Biochemist: The target is the twitching motility protein PilT from Bacteroidota: MSHAFVDTNILIDLIADRKPFSRFAVELFEKAETNTVKLYTSSHSFATTHYLMKKYTGEKELRALLSDLLYFITIIPVDLNVIQKSLRSSYKDFEDAIQIMAAQSVSKISYLITRNIKDFRDCPIEVVAPDEFCSRVK

The starting binder is a nanobody: EVQLVESGGGLVQPGGSLRLSCAASGFTFSDYFMSWVRQAPGKGLEWIGRIFKDGTTRYNPSLKSLVTISRDNSKNTLYLQMNSLRAEDTATYYCARLIMRLFGIGYWGQGTTVTVSS

Here is the predicted structure of the unmutated complex.
Amino acid sequence: MSHAFVDTNILIDLIADRKPFSRFAVELFEKAETNTVKLYTSSHSFATTHYLMKKYTGEKELRALLSDLLYFITIIPVDLNVIQKSLRSSYKDFEDAIQIMAAQSVSKISYLITRNIKDFRDCPIEVVAPDEFCSRVK
Amino acid sequence: EVQLVESGGGLVQPGGSLRLSCAASGFTFSDYFMSWVRQAPGKGLEWIGRIFKDGTTRYNPSLKSLVTISRDNSKNTLYLQMNSLRAEDTATYYCARLIMRLFGIGYWGQGTTVTVSS
């Protein structure tokens, strides 16, 4: 069973139904539903998802959607060690650094799933687009 | 290949009860979340609720007191129990296999029509 970290933008694709990308996010989460893959994100990524979505969705509805998401995805705590490693990293985007360091804190994670491949260029975990990842794990 | 077939719709008096069924085939039913959705005449789709693989349920808060979703994995069947029906519950009721509430990207049955009228 593959273990994969899911970028914040994939969560937004799913929740906001961002065409044409939402269907790949749906396929990815269907594979989590059937236990074909195990999905992870960071506690920071989850909070950022709420922050970005709150202007489009009422608070009660948004929290209900996010609560449902927890059925599919495991949350990695962003602790002091993750923050320290992120601060010492050379990644330009600090939130991307947090996601990379959170993913590295779980040894089973072999993939980082994102549409922004080049933003994760020097990531030691294999970075893959959601549609490409789903085609590999049938 | 995926097939969902609803049944049990019909005419019912206000205050009455009705149980809808959905027969599933073409996939491993026990592995999937299942949903009920309805559409009143001239209205948009309204999510009723979801049942998880373990039988845990989640409902639209506005409908929570009126409906109960259940499943029988040994019969590949999803159920919707509706009580205290009102004229506003007149709708086509759909069984669906959906992720979240993405109505355009799921697998849907043909629907069964419920009419609440004296």

What is the site like?

Structural biologist: It is mostly helical. The target presents hydrophobic and aromatic residues, including L14, F29, L65, L69, Y71 and F72, alongside the acidic E30, E33, E61 and D68. Both chains are numbered sequentially, with no antibody scheme. All structures and binding outcomes here are computed, not measured.

Biochemist: What does L102R do in the binder's CDR3?

Structural biologist: The start has no reliable placement, so L102's contacts are unknown. The replacement gives a better predicted binder, which becomes the working design. R102 forms a salt bridge with target E61, hydrogen-bonds to the backbone of I15 and rests against L65. Arginine probably anchors the loop by adding a charged tip to a partly greasy side chain.

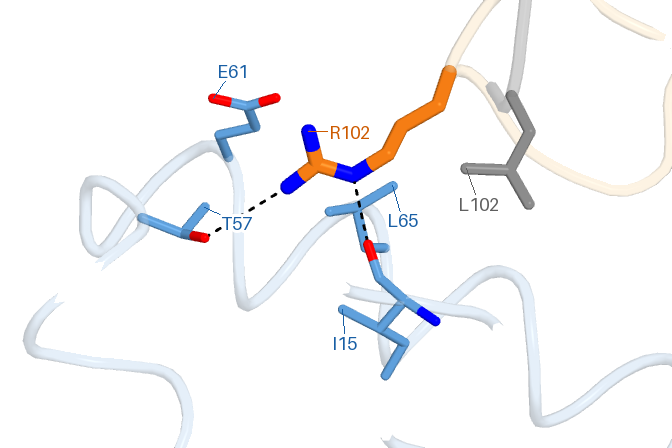
L102R near target I15, T57, E61 and L65, with the old side chain gray, the new one orange and target residues blue. Dashes in these pictures mark polar contacts in a single prediction; the text follows the consensus of the predictions, so the two can differ.

Biochemist: And Y32L, in CDR1?

Structural biologist: Y32 lies against target E33 and T34. Leucine makes a far poorer predicted binder and is dropped. The variant cannot be placed with confidence; perhaps a purely nonpolar side chain is ill suited to these polar neighbours.

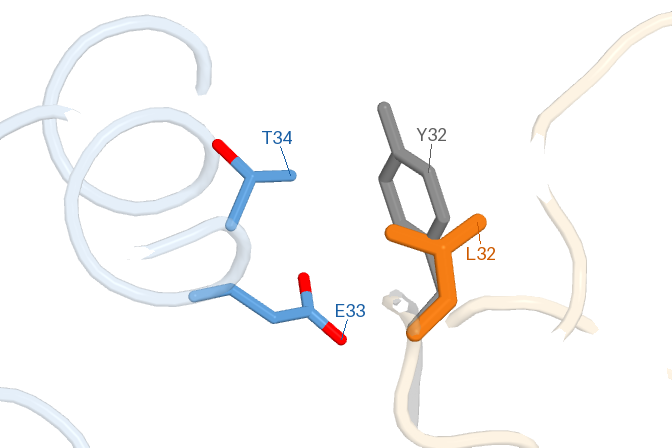
Y32L beside target E33 and T34.

Biochemist: What about D31S next door?

Structural biologist: D31 only grazes target E33 and T34. Predicted binding is about the same, so aspartate stays. Serine brushes the same pair, suggesting a peripheral position.

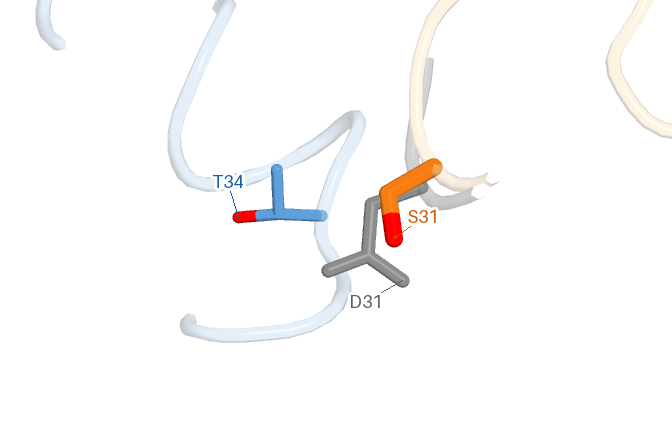
D31S with target T34.

Biochemist: How does F33Y+I99Y fare?

Structural biologist: In CDR1, F33 sits against target E33, Y71 and F72, with a backbone hydrogen bond to E33. In CDR3, I99 meets target L14, F29, E30 and F72. The double variant is a poorer predicted binder and is set aside. Its placement is uncertain. Added bulk and hydroxyls may fit this largely hydrophobic patch badly, but neither replacement can be blamed separately.

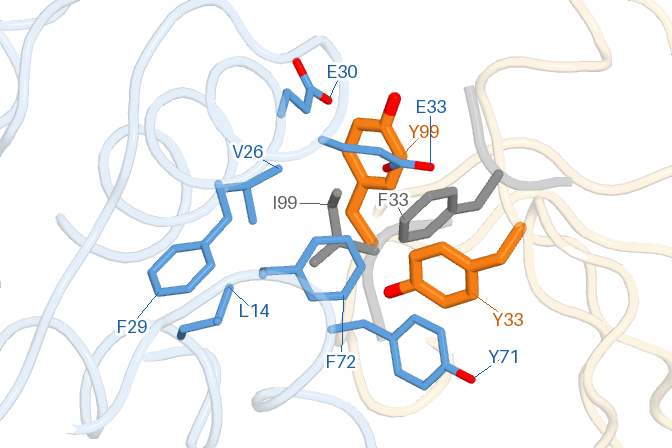
F33Y+I99Y among target L14, V26, F29, E30, E33, Y71 and F72.

Biochemist: What happens with M100Y in CDR3?

Structural biologist: M100 nestles among target L14, L65, D68 and L69. This round yields a poorer predicted binder, so methionine remains. No dependable complex emerges, possibly because a rigid ring cannot follow the space that flexible methionine fills.

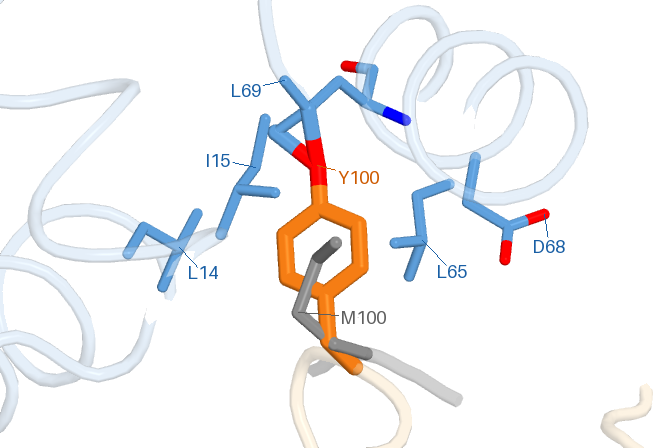
M100Y among target L14, I15, L65, D68 and L69.

Biochemist: And its neighbour, R101V?

Structural biologist: R101 makes a salt bridge with target D68 and leans on A64. With valine, the nanobody is a much poorer predicted binder, and arginine is kept. The variant's contacts are unresolved, but valine has neither the charge nor the reach for that bridge, which likely matters.

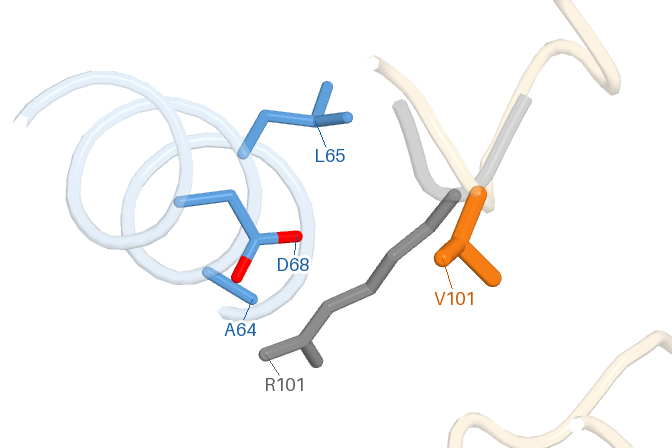
R101V near target A64, L65 and D68.

Biochemist: What does R102D do?

Structural biologist: R102 engages target E61, L65 and the I15 backbone. The result is a far poorer predicted binder, which is discarded. It has no trustworthy placement. Aspartate would bring negative charge toward E61, so this result and the leucine one both point to a preference for a long, positive side chain.

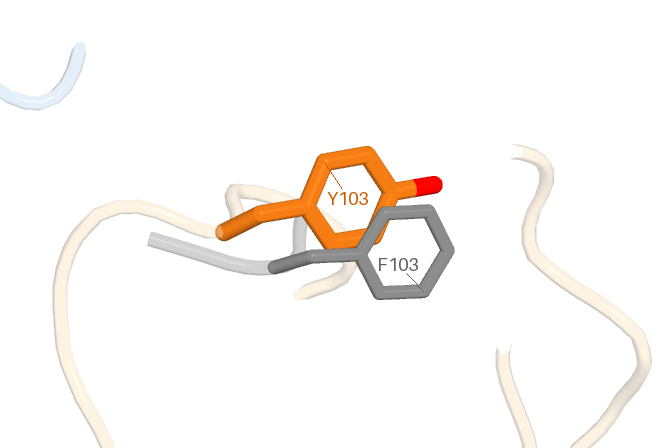
R102D near target I15, T57, E61 and L65.

Biochemist: How about F103Y, further along the loop?

Structural biologist: F103 has no consistent partner on the target. The variant is an equally good predicted binder, more or less, and the working design stands. Tyrosine finds no partner either, which probably explains the indifference.

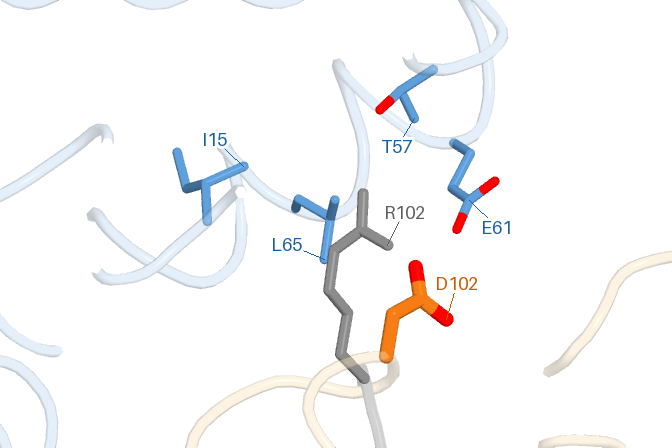
F103Y, with no target residue close enough to draw.

Biochemist: And R58T, in CDR2?

Structural biologist: R58 forms a salt bridge with target D68 and a hydrogen bond with Y71. Predicted binding hardly changes, and the replacement is not adopted. Threonine merely skims Y71, so arginine's bonds seem to bring little net benefit.

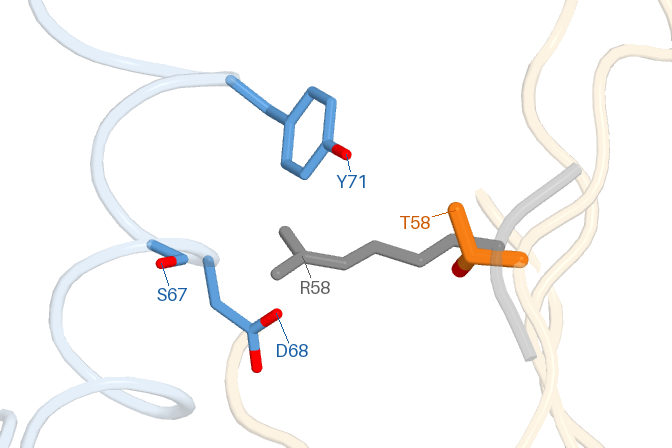
R58T beside target S67, D68 and Y71.

Biochemist: What comes of D31Q+Y32R?

Structural biologist: D31 lightly brushes target E33 and T34, while Y32 rests on both. Together the replacements make a better predicted binder and are carried forward. Q31 stays marginal, whereas R32 forms a salt bridge with E33. That pairing is a plausible cause, though this round does not separate it from removing the binder's negative charge at 31.

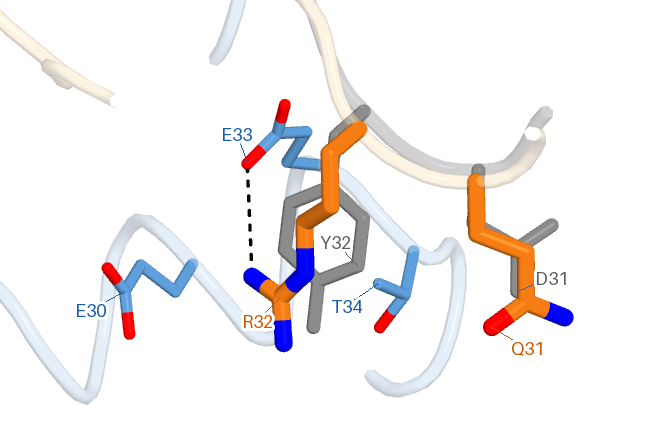
D31Q+Y32R near target E30, E33 and T34.

Biochemist: What about R32E?

Structural biologist: R32 has that bridge to target E33. Glutamate leaves a far poorer predicted binder, so arginine stays. The complex cannot be modelled reliably, and repulsion from target E33 and nearby E30 is a likely reason.

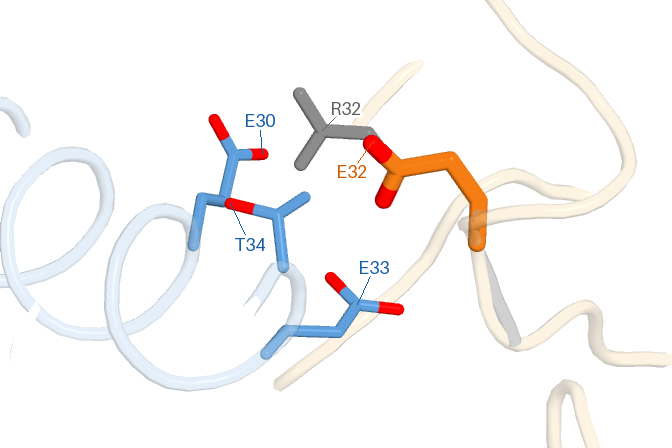
R32E near target E30, E33 and T34.

Biochemist: And R58D?

Structural biologist: In the current working design, R58 only grazes target S67 and D68. This variant is a far better predicted binder and takes over as the working design. D58 itself just brushes target Y71. Elsewhere, binder R32 gains a hydrogen bond to the target's E30 backbone and binder F33 gains packing against Y71, while binder R101 loses packing against D68. Aspartate may shift how the nanobody sits in a way threonine does not, but its own contacts do not explain so large a gain.

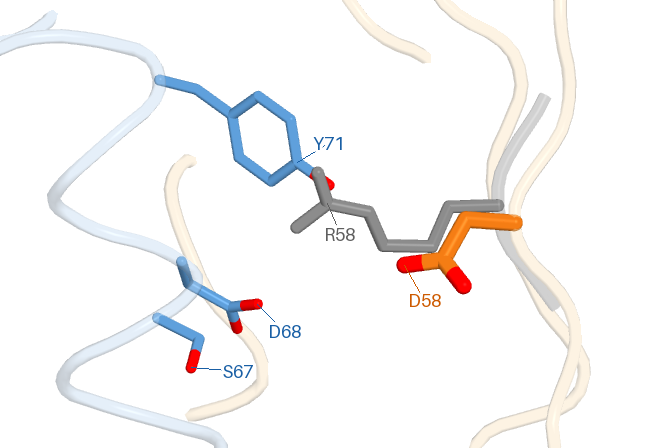
R58D beside target S67, D68 and Y71.

Biochemist: How does R97K go, in CDR3?

Structural biologist: R97 makes a salt bridge with target E30. Lysine gives a poorer predicted binder and is not retained. It pairs with target E33 instead. Binder R32 loses its bond to the E30 backbone and binder R102 leaves target D17, although binder R32 and M100 pick up target T34 and I15, respectively. Positive charge alone seems insufficient; arginine's reach and shape may select the partner.

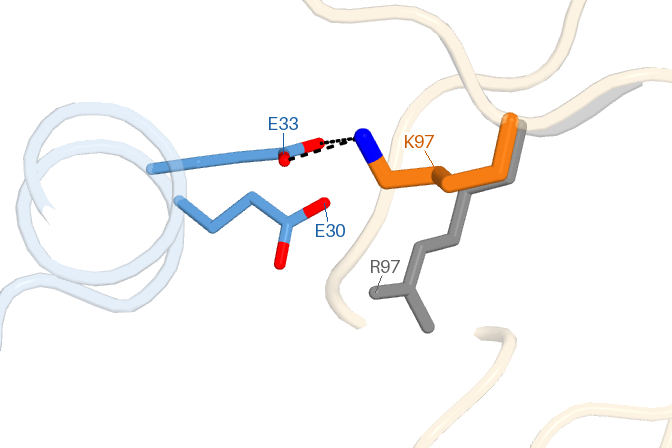
R97K with target E30 and E33.

Biochemist: What does M100L do?

Structural biologist: M100 still contacts target L14, L65, D68 and L69. The variant is a comparable predicted binder, so the working design is unchanged. Leucine keeps those contacts and adds target I15. Binder R101 regains packing on D68, but binder D58 comes near that same negative residue, and binder R102 loses target D17. Given the tyrosine result, this patch appears to prefer a medium-sized hydrophobic side chain.

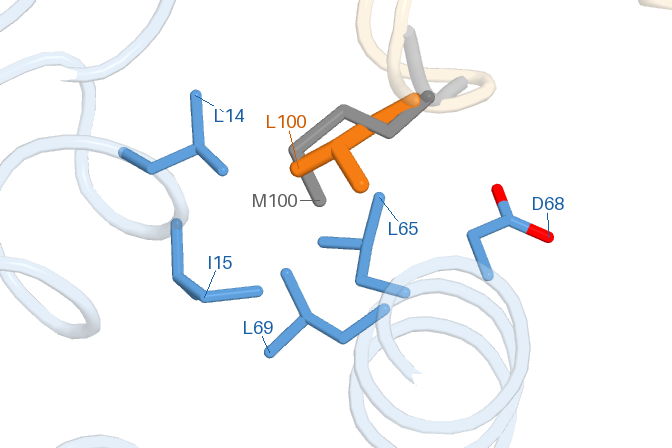
M100L among target L14, I15, L65, D68 and L69.

Biochemist: And G104P, in the same loop?

Structural biologist: G104 makes faint contact with target D17 and K19. Proline produces a much poorer predicted binder, and glycine stays. P104 has no lasting target contact. Binder R32 loses its bond to the target's E30 backbone, binder R102 loses D17, and binder D58 approaches the like-charged target D68. Proline restricts the backbone and lacks an amide hydrogen, so it may distort the loop.

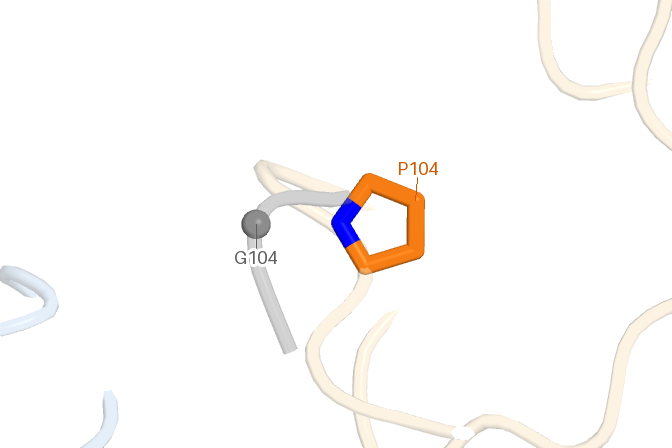
G104P, with no target residue near enough to show.

Biochemist: What about F52L, in CDR2?

Structural biologist: F52 rests against target Y71. The leucine variant is a better predicted binder and is kept. L52 still meets Y71, and binder D58 now hydrogen-bonds to that tyrosine. The smaller side chain may make room for the bond.

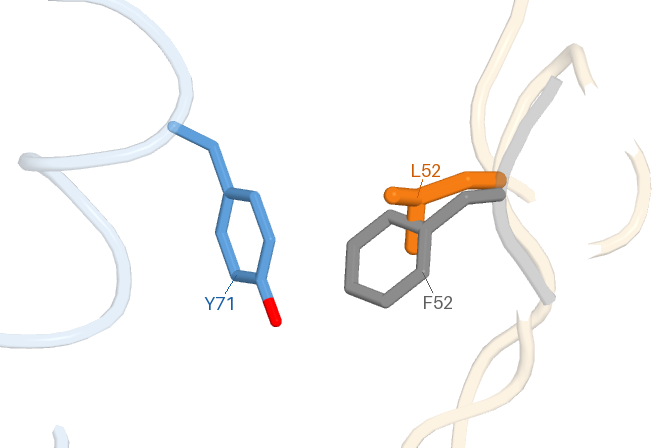
F52L beside target Y71.

Biochemist: Which design comes out best overall?

Structural biologist: The one carrying D31Q+Y32R+F52L+R58D+L102R, a far better predicted binder than the start, with a confidently modelled interface: EVQLVESGGGLVQPGGSLRLSCAASGFTFSQRFMSWVRQAPGKGLEWIGRILKDGTTDYNPSLKSLVTISRDNSKNTLYLQMNSLRAEDTATYYCARLIMRRFGIGYWGQGTTVTVSS

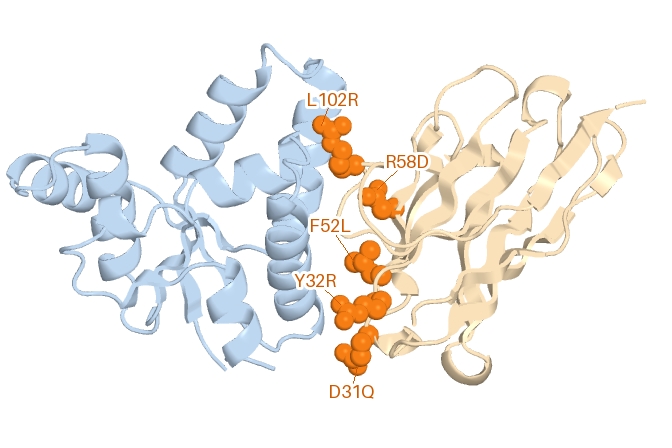
The whole final complex, with the target pale blue, the binder pale orange and side chains that differ from the start as orange spheres.

Biochemist: So what does this target want from a binder?

Structural biologist: The predictions favor hydrophobic packing surrounded by arginines that meet the target's acids. Binder R32, R97, R101 and R102 pair with target E33, E30, D68 and E61, respectively. Binder R50 also bridges to D68, though no round varies it.

For packing, they favor binder F33 and I99 against the patch around target F72, and methionine or leucine at binder 100 against target L14, L65 and L69. Beside target Y71, binder L52 and D58 do best, so positive charge is not preferred everywhere. Binder G104 offers a backbone hydrogen bond to target K19, while binder 31 and 103 tolerate the replacements tried.

In the binder, the predictions argue against acids at 32 or 102, leucine at either, valine at 101, lysine at 97, proline at 104, and tyrosine at 100 or at 33 and 99 together.